# Nanobody substitutions at the surface of a VapC toxin

The nanobody covers a patch of helices and connecting loops on a bacterial VapC family toxin from a type II toxin-antitoxin system. None of these binders has been made or assayed, and all structures and outcomes are computed.

Target sequence: MLYIDTSVLLVYTLTQTVERERYRPTAEFFAHVASGALAAATSFYALHEVHVFALNSAPDFSVGAAYGRAALVQILSLPLQLFPLLSRVERRRHAARFASLRDSSDLPHAVAAAIHGCEAIVTYDSHFDAVSTVLPCRRPEDFLAQLPRG

Starting nanobody: QVQLQESGGGLVQAGGSLRLSCAASGRTFRIAAMGWFRQAPGKEREFVATILAIGAVTYYTDSVKGRFTISRDNAKNTVYLQMNSLKPDDTAVYYCAASKSVRDLFYYPERYDYWGQGTQVTVSS

In silico complex, binder last:
Amino acid sequence: MLYIDTSVLLVYTLTQTVERERYRPTAEFFAHVASGALAAATSFYALHEVHVFALNSAPDFSVGAAYGRAALVQILSLPLQLFPLLSRVERRRHAARFASLRDSSDLPHAVAAAIHGCEAIVTYDSHFDAVSTVLPCRRPEDFLAQLPRG
Amino acid sequence: QVQLQESGGGLVQAGGSLRLSCAASGRTFRIAAMGWFRQAPGKEREFVATILAIGAVTYYTDSVKGRFTISRDNAKNTVYLQMNSLKPDDTAVYYCAASKSVRDLFYYPERYDYWGQGTQVTVSS
Repeated sequence: MLYIDTSVLLVYTLTQTVERERYRPTAEFFAHVASGALAAATSFYALHEVHVFALNSAPDFSVGAAYGRAALVQILSLPLQLFPLLSRVERRRHAARFASLRDSSDLPHAVAAAIHGCEAIVTYDSHFDAVSTVLPCRRPEDFLAQLPRG
Repeated sequence: QVQLQESGGGLVQAGGSLRLSCAASGRTFRIAAMGWFRQAPGKEREFVATILAIGAVTYYTDSVKGRFTISRDNAKNTVYLQMNSLKPDDTAVYYCAASKSVRDLFYYPERYDYWGQGTQVTVSS
């Protein structure tokens, strides 16, 4: 099962017009999720961050709220597992495993992925590379049917 | 942490054109808007144009509408300002700016979290 972080969800739902090169492999990746070819999950942390980004990305609150609603509908229409918020005990118990993360907002994603047995974090955010020895970090394009090896 | 680097400024005659570039690096995934401000000698920094991350929606100050075009490179975190039909009143230092939020008024410099060092544009008559 693959854990999808906020950066990938943003490219898929909200920022495609300014992330066209990333959007193409991201859309194909989610097509494989939609078909059931890839088992994927995200968390309420990621949904919250998508919603906050949408609210912050329009001058008018009602427009930002509409962006957020449309993005969440799109995400929730996928056959994703949705992980609950972590307890304070769960966060504390697993925090040392990911101490190399510089941004505390990324820790819940890594912990949620680990405690639910995800095999990788799918992200465009390179600072997750700091924990790749504990949990592999991949891009959406890493899971697409590749051309003859190379 | 986001870093911005402008280029493309210079001297041009009235009626001419310039294209400014702003390359963004660092943690750019959560940037809601990128845009341009300008500051003429003795004046406050004023809004020129912005492009939003969602829908690539653009906004311009009235004095540049129809003459300036803001755009973004799909492959890069680079924003461009194409300036056509330049006038002496366009003479200023042009600053690239980026914001994590545009919820309120995005015309104000205070709403922008990251700034470049500026590039001079001089329009001679």

Numbering is sequential along each chain and follows no antibody scheme. Each design is compared with its parent, the best design up to that point.

## The CDR loops and their margins

The first design changes isoleucine 31 to leucine, serine 99 to alanine and arginine 111 to lysine, and its predicted affinity is higher than that of the starting nanobody. In CDR1, residue 31 only grazes target Phe53 with either side chain, while CDR3 positions 99 and 111 make no lasting contact before or after. The contacts do not explain the gain. All three substitutions are carried forward.

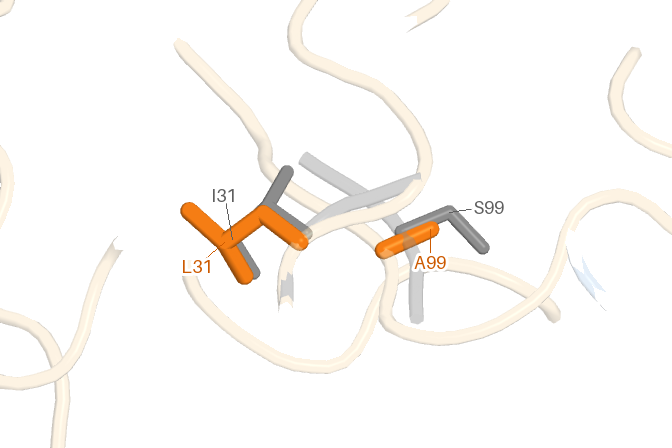
Isoleucine 31 to leucine and serine 99 to alanine, with old side chains gray and new ones orange; target residues, blue in other close-ups, are too distant to appear. Only one of the repeated predictions is pictured each time, with dashes for its possible hydrogen bonds; a bond that most other predictions lack is treated as absent in the text.

Changing alanine 56 to lysine and phenylalanine 106 to tryptophan is predicted to be very damaging. In CDR2, the backbone hydrogen bond from Ala56 to target Thr17 gives way to simple packing, while in CDR3 Trp106 rests on target Pro59 as phenylalanine does. Binder Ser101 loses its hydrogen bond to target Asn56, and framework Asn74 trades contact with target Arg20 for a hydrogen bond to the target's Val18 backbone. The larger side chains may shift how the nanobody sits, and neither is kept.

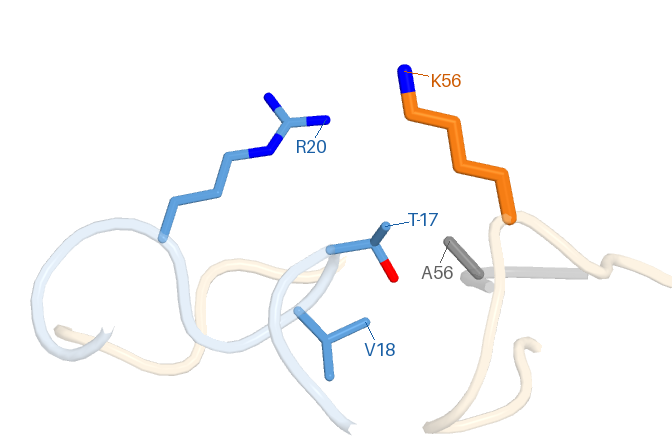
Alanine 56 to lysine, with target Thr17, Val18 and Arg20.

With phenylalanine 29 to leucine alone, the design outperforms its parent in silico. The CDR1 phenylalanine lies against target Ser7 and Asp125, whereas leucine meets target Glu19, Arg22 and Tyr124. Neighboring binder Arg30 also gains contact with target Thr6. Leucine probably fits against the tyrosine ring and the aliphatic stems of the charged residues in a way that a rigid phenyl ring cannot. This design becomes the parent.

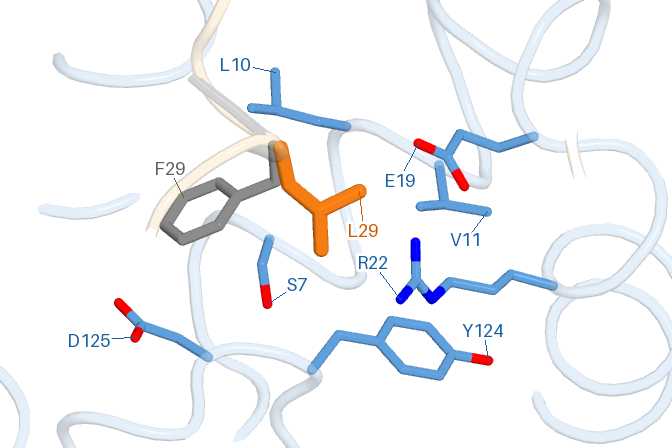
Phenylalanine 29 to leucine, among target Ser7, Glu19, Arg22, Tyr124 and Asp125.

Arginine 27 to tyrosine, paired with valine 102 to asparagine, gives a much lower predicted affinity. Arg27 in CDR1 forms salt bridges with target Asp103, Asp106 and Asp125; the neutral tyrosine merely lies against target Asp125 and His127. In CDR3, Asn102 retains the backbone hydrogen bond to target Asn56 but loses valine's packing on target Ser57 and Ala58. Contacts with target Thr17, Glu19 and Arg20 are also lost. Either substitution could be responsible, and the parent stands.

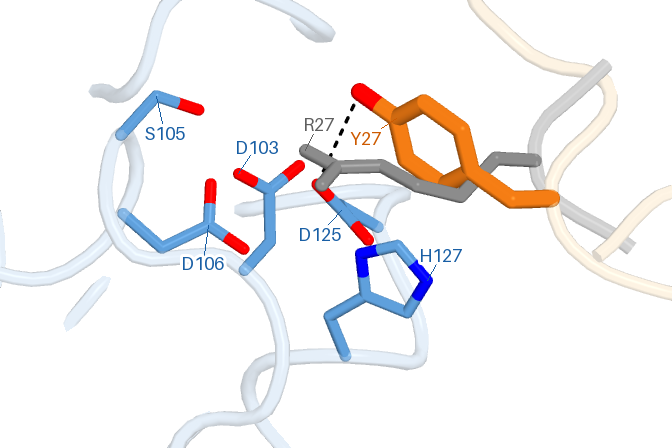
Arginine 27 to tyrosine, beside target Asp103, Asp106, Asp125 and His127.

A design combining leucine 31 to phenylalanine, glycine 55 to tyrosine and aspartate 104 to tryptophan is far less likely to bind, by the model. In the parent, Leu31 skims target Phe53, and Gly55 and Asp104 form backbone hydrogen bonds with target Thr17 and Pro59, respectively. The variant cannot be placed reliably on the target, so its contacts are unknown. Aromatic bulk may crowd these close approaches, and the set is dropped.

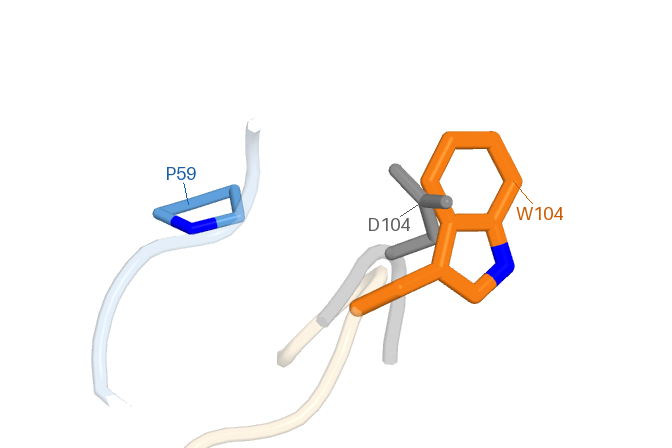
Aspartate 104 to tryptophan near target Pro59, with the variant laid onto the parent's pose.

Returning leucine 29 to phenylalanine, along with leucine 52 to glutamine and phenylalanine 106 to tyrosine, makes the design underperform badly in silico. Binder Phe29 moves back to target Ser7 and Asp125. Binder Arg30 loses target Thr6 and Arg27 loses its bridge to target Asp103, although they gain polar contacts with target Asp106 and His127, respectively. Position 52 in CDR2 stays marginal, and Tyr106 keeps a ring on target Pro59. The reversal at 29 probably contributes, given its earlier effect alone. The parent is retained.

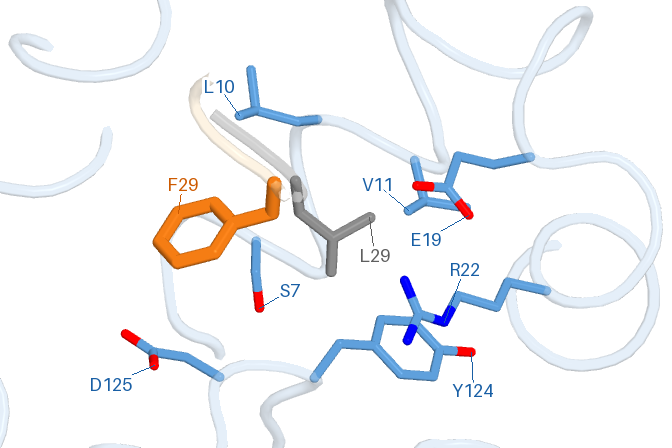
Leucine 29 to phenylalanine, with target Ser7, Glu19, Arg22, Tyr124 and Asp125.

## The target's Phe53 to Pro59 segment and acidic patch

After isoleucine 54 to methionine, arginine 103 to phenylalanine and phenylalanine 106 to isoleucine, predicted affinity is lower. Ile54 in CDR2 occupies a largely hydrophobic site formed by target Leu14, Phe53, Ser57 and Tyr67; methionine stays there but exchanges Phe53 for target Ala54. In CDR3, Phe103 keeps arginine's contact with target Phe61 but not with Leu55, and Ile106 scarcely reaches target Pro59. Each substitution gives up some existing packing, so the cost may be shared. None is kept.

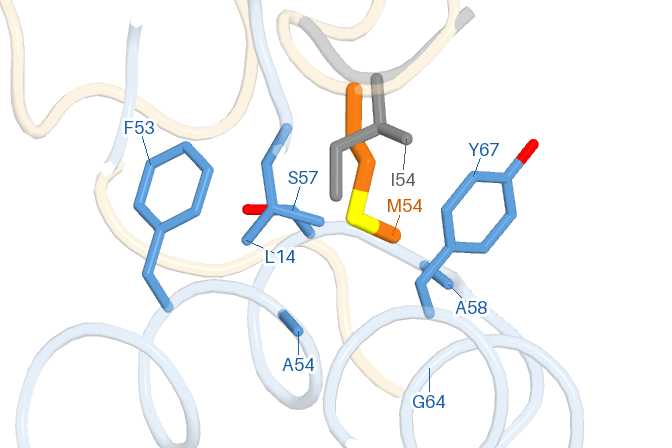
Isoleucine 54 to methionine, among target Leu14, Phe53, Ala54, Ser57 and Tyr67.

The design with arginine 27 to tyrosine, leucine 29 to threonine and tyrosine 59 to arginine underperforms by a wide margin in silico. Binder Tyr27 hydrogen-bonds to target His127 but forfeits the salt bridges to the aspartates. The shorter Thr29 only brushes the site that leucine fills, and binder residue 59 remains at the fringe of target Pro59. Binder Gly55 and Arg72 also lose their bonds to target Thr17 and Glu19. The new hydrogen bonds apparently cannot replace the lost charge pairing and packing, and the design is set aside.

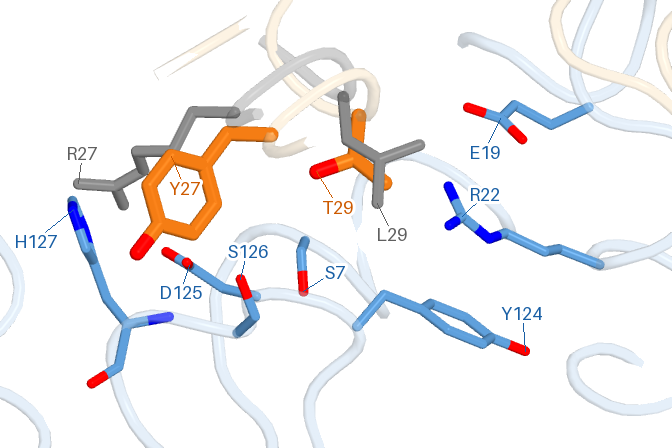
Leucine 29 to threonine and arginine 27 to tyrosine, with target Glu19, Arg22, Tyr124, Asp125 and His127.

Alanine 32 to glycine with valine 102 to proline is predicted to be damaging. Without its methyl group, CDR1 residue 32 no longer rests on target Ser57. Binder Pro102 still touches that serine but loses target Ala58 and the backbone hydrogen bond to target Asn56, consistent with proline's lack of an amide hydrogen. The backbone of binder Arg103 bonds to Asn56 instead, apparently without making up the loss, and the parent stays.

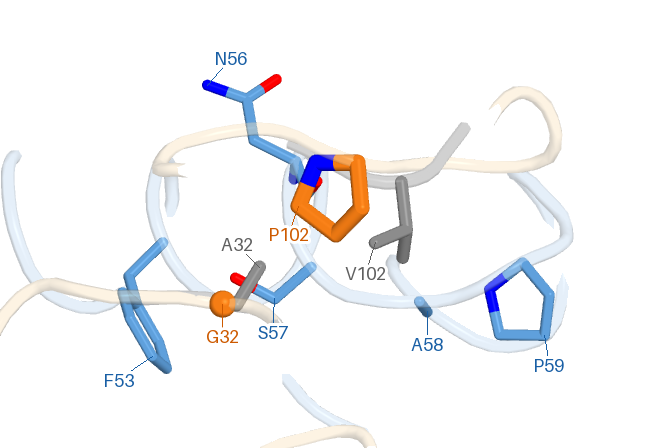
Valine 102 to proline and alanine 32 to glycine, with target Phe53, Asn56, Ser57 and Ala58.

On its own, alanine 32 to proline lowers predicted affinity. Proline adds target Phe53 and Asn56 to the existing Ser57 contact, and binder Arg30 gains a salt bridge to target Asp5. However, binder Leu29 and Arg72 lose interactions with target Glu19, Asn74 leaves target Arg20, and framework Asp73 approaches the like charge of target Glu21. Extra local packing seems to come at the price of the wider fit, so alanine remains.

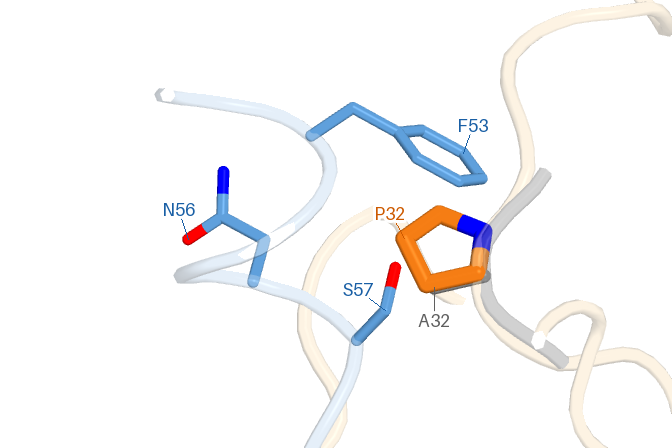
Alanine 32 to proline, beside target Phe53, Asn56 and Ser57.

Changing phenylalanine 106 to tyrosine and tyrosine 107 to asparagine is predicted to be advantageous. Either ring at 106 lies on target Pro59, and position 107 has no persistent contact before or after. Elsewhere, binder Tyr59 settles against target Pro59 and Arg27 gains a hydrogen bond to target His127, which suggests an indirect benefit. Tyr106 also appears in an earlier, much poorer design, and neither substitution can be credited alone. Both pass into the new parent.

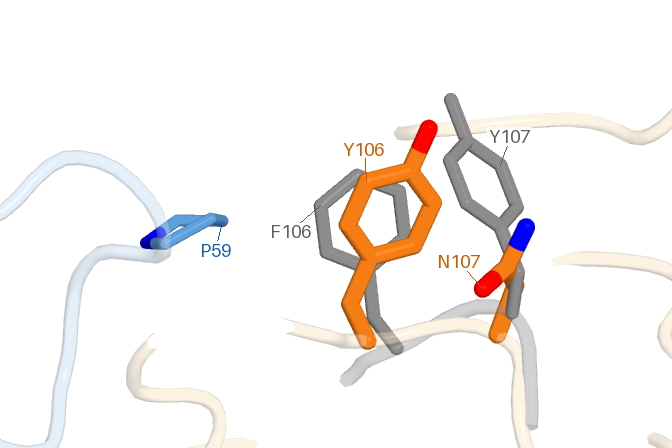
Phenylalanine 106 to tyrosine and tyrosine 107 to asparagine, with target Pro59.

## Around target Thr17, Tyr67 and Asn56

Glycine 55 to asparagine is predicted to be tolerated, with essentially no change. This CDR2 residue keeps its backbone hydrogen bond to target Thr17, and the new side chain bonds to target Tyr67. The cost of desolvating the amide may cancel that gain. The parent keeps glycine.

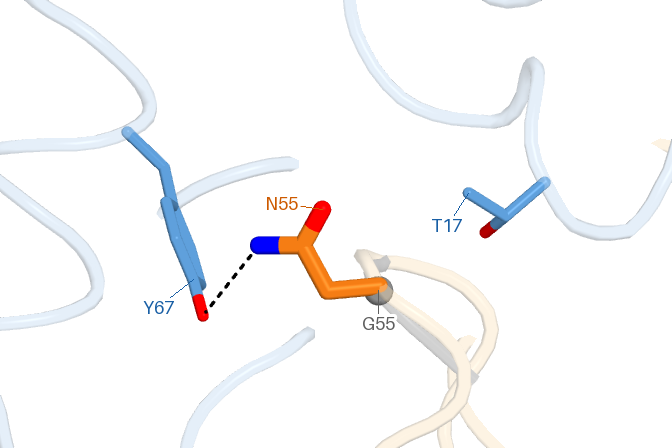
Glycine 55 to asparagine, with target Thr17 and Tyr67.

With isoleucine 54 to proline and tyrosine 59 to proline, the nanobody is much less likely to bind, by the model. The parent's Ile54 fills the hydrophobic site and its Tyr59 lies on target Pro59, but the variant has no dependable placement. The prolines remove those side chains and may distort the CDR2 backbone. Neither is kept.

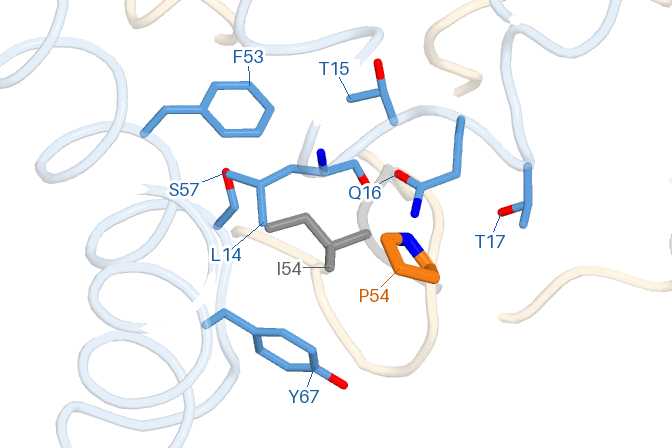
Isoleucine 54 to proline, among target Leu14, Thr17, Phe53, Ser57 and Tyr67.

Leucine 29 to valine, alanine 53 to serine and alanine 56 to serine together lower predicted affinity sharply. In the parent, Leu29 reaches target Glu19, Arg22 and Tyr124, Ala53 skirts target Leu14, Thr17 and their neighbors, and the Ala56 backbone bonds to Thr17. The variant's binding mode is too uncertain to read. Valine may be too short, or the hydroxyls may suit this close approach poorly. The parent stands.

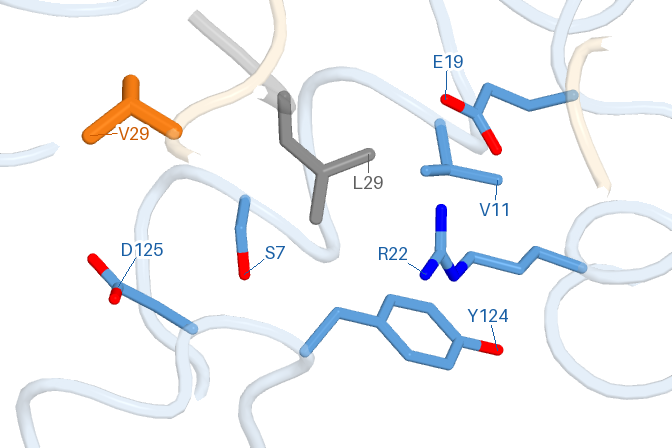
Leucine 29 to valine near target Glu19, Arg22 and Tyr124, with the variant superimposed on the parent's pose.

The combination of isoleucine 54 to threonine, serine 101 to tyrosine and tyrosine 106 to aspartate is predicted to be severely damaging. No trustworthy complex emerges, so only the parent's contacts offer clues. Threonine brings polarity to the hydrophobic site, tyrosine adds bulk where Ser101 bonds to target Asn56, and aspartate removes the ring from target Pro59. Any of these could matter, and all are dropped.

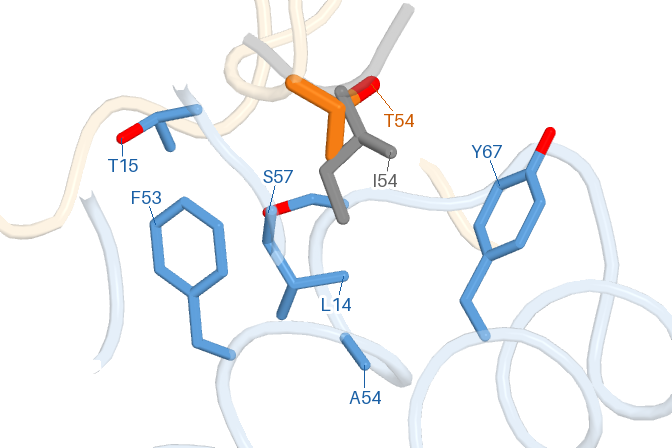
Isoleucine 54 to threonine, among target Leu14, Phe53, Ser57 and Tyr67.

With only valine 102 to serine, the design greatly underperforms in silico. Serine keeps the backbone hydrogen bond to target Asn56 but loses the packing on target Ser57 and Ala58. Binder Arg27 and Gly55 also lose hydrogen bonds, and Leu52 replaces Tyr59 against target Pro59. As with asparagine, the backbone bond appears insufficient without valine's nonpolar side chain. Valine stays.

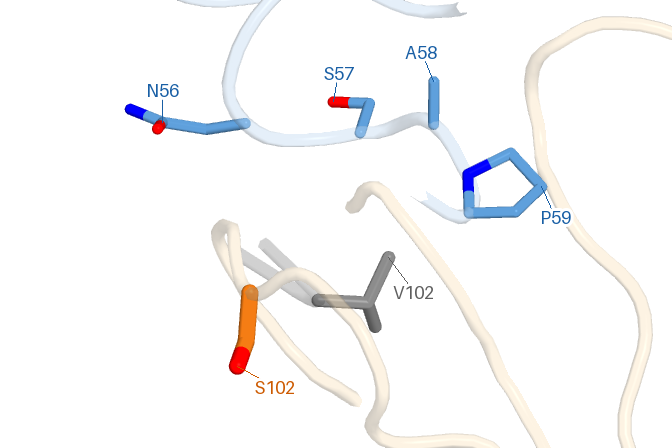
Valine 102 to serine, with target Asn56, Ser57, Ala58 and Pro59.

## The whole interface

The best design carries isoleucine 31 to leucine, serine 99 to alanine, arginine 111 to lysine, phenylalanine 29 to leucine, phenylalanine 106 to tyrosine and tyrosine 107 to asparagine. Its predicted affinity is far higher than that of the starting nanobody, and its interface is modelled with confidence.

Final nanobody: QVQLQESGGGLVQAGGSLRLSCAASGRTLRLAAMGWFRQAPGKEREFVATILAIGAVTYYTDSVKGRFTISRDNAKNTVYLQMNSLKPDDTAVYYCAAAKSVRDLYNYPEKYDYWGQGTQVTVSS

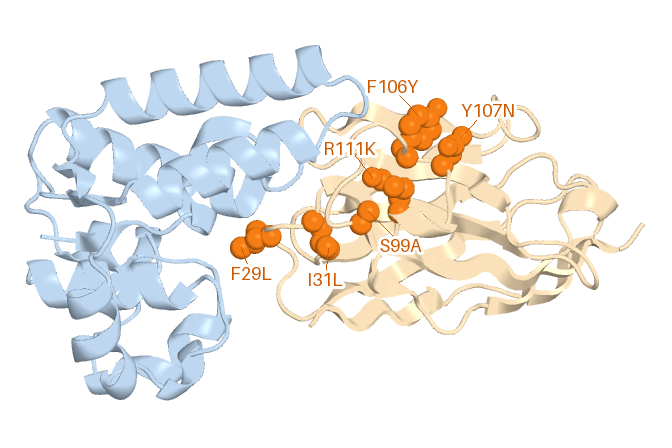
The final complex, with the target pale blue, the nanobody pale orange and the side chains that differ from the start as orange spheres.

In CDR1, the predictions favor a positive Arg27 facing the target's aspartates, a medium aliphatic Leu29 against target Tyr124, and a small Ala32 on target Ser57. In CDR2, they favor hydrophobic Ile54 among target Leu14, Phe53 and Tyr67, with backbone bonds from 55 and 56 to target Thr17. In CDR3, they favor a small polar Ser101 at target Asn56, a Val102 that supplies both packing and a backbone bond, and phenylalanine or tyrosine at 106 on target Pro59. Binder Arg30 and Arg72 add salt bridges to target Glu49 and Glu19, though neither is varied.

Single substitutions argue against phenylalanine at 29, proline at 32 and especially serine at 102. Less directly, combined substitutions warn against removing the charge at 27, shortening 29, placing polar residues or proline at 54, and adding large side chains at 55, 56, 101 or 104.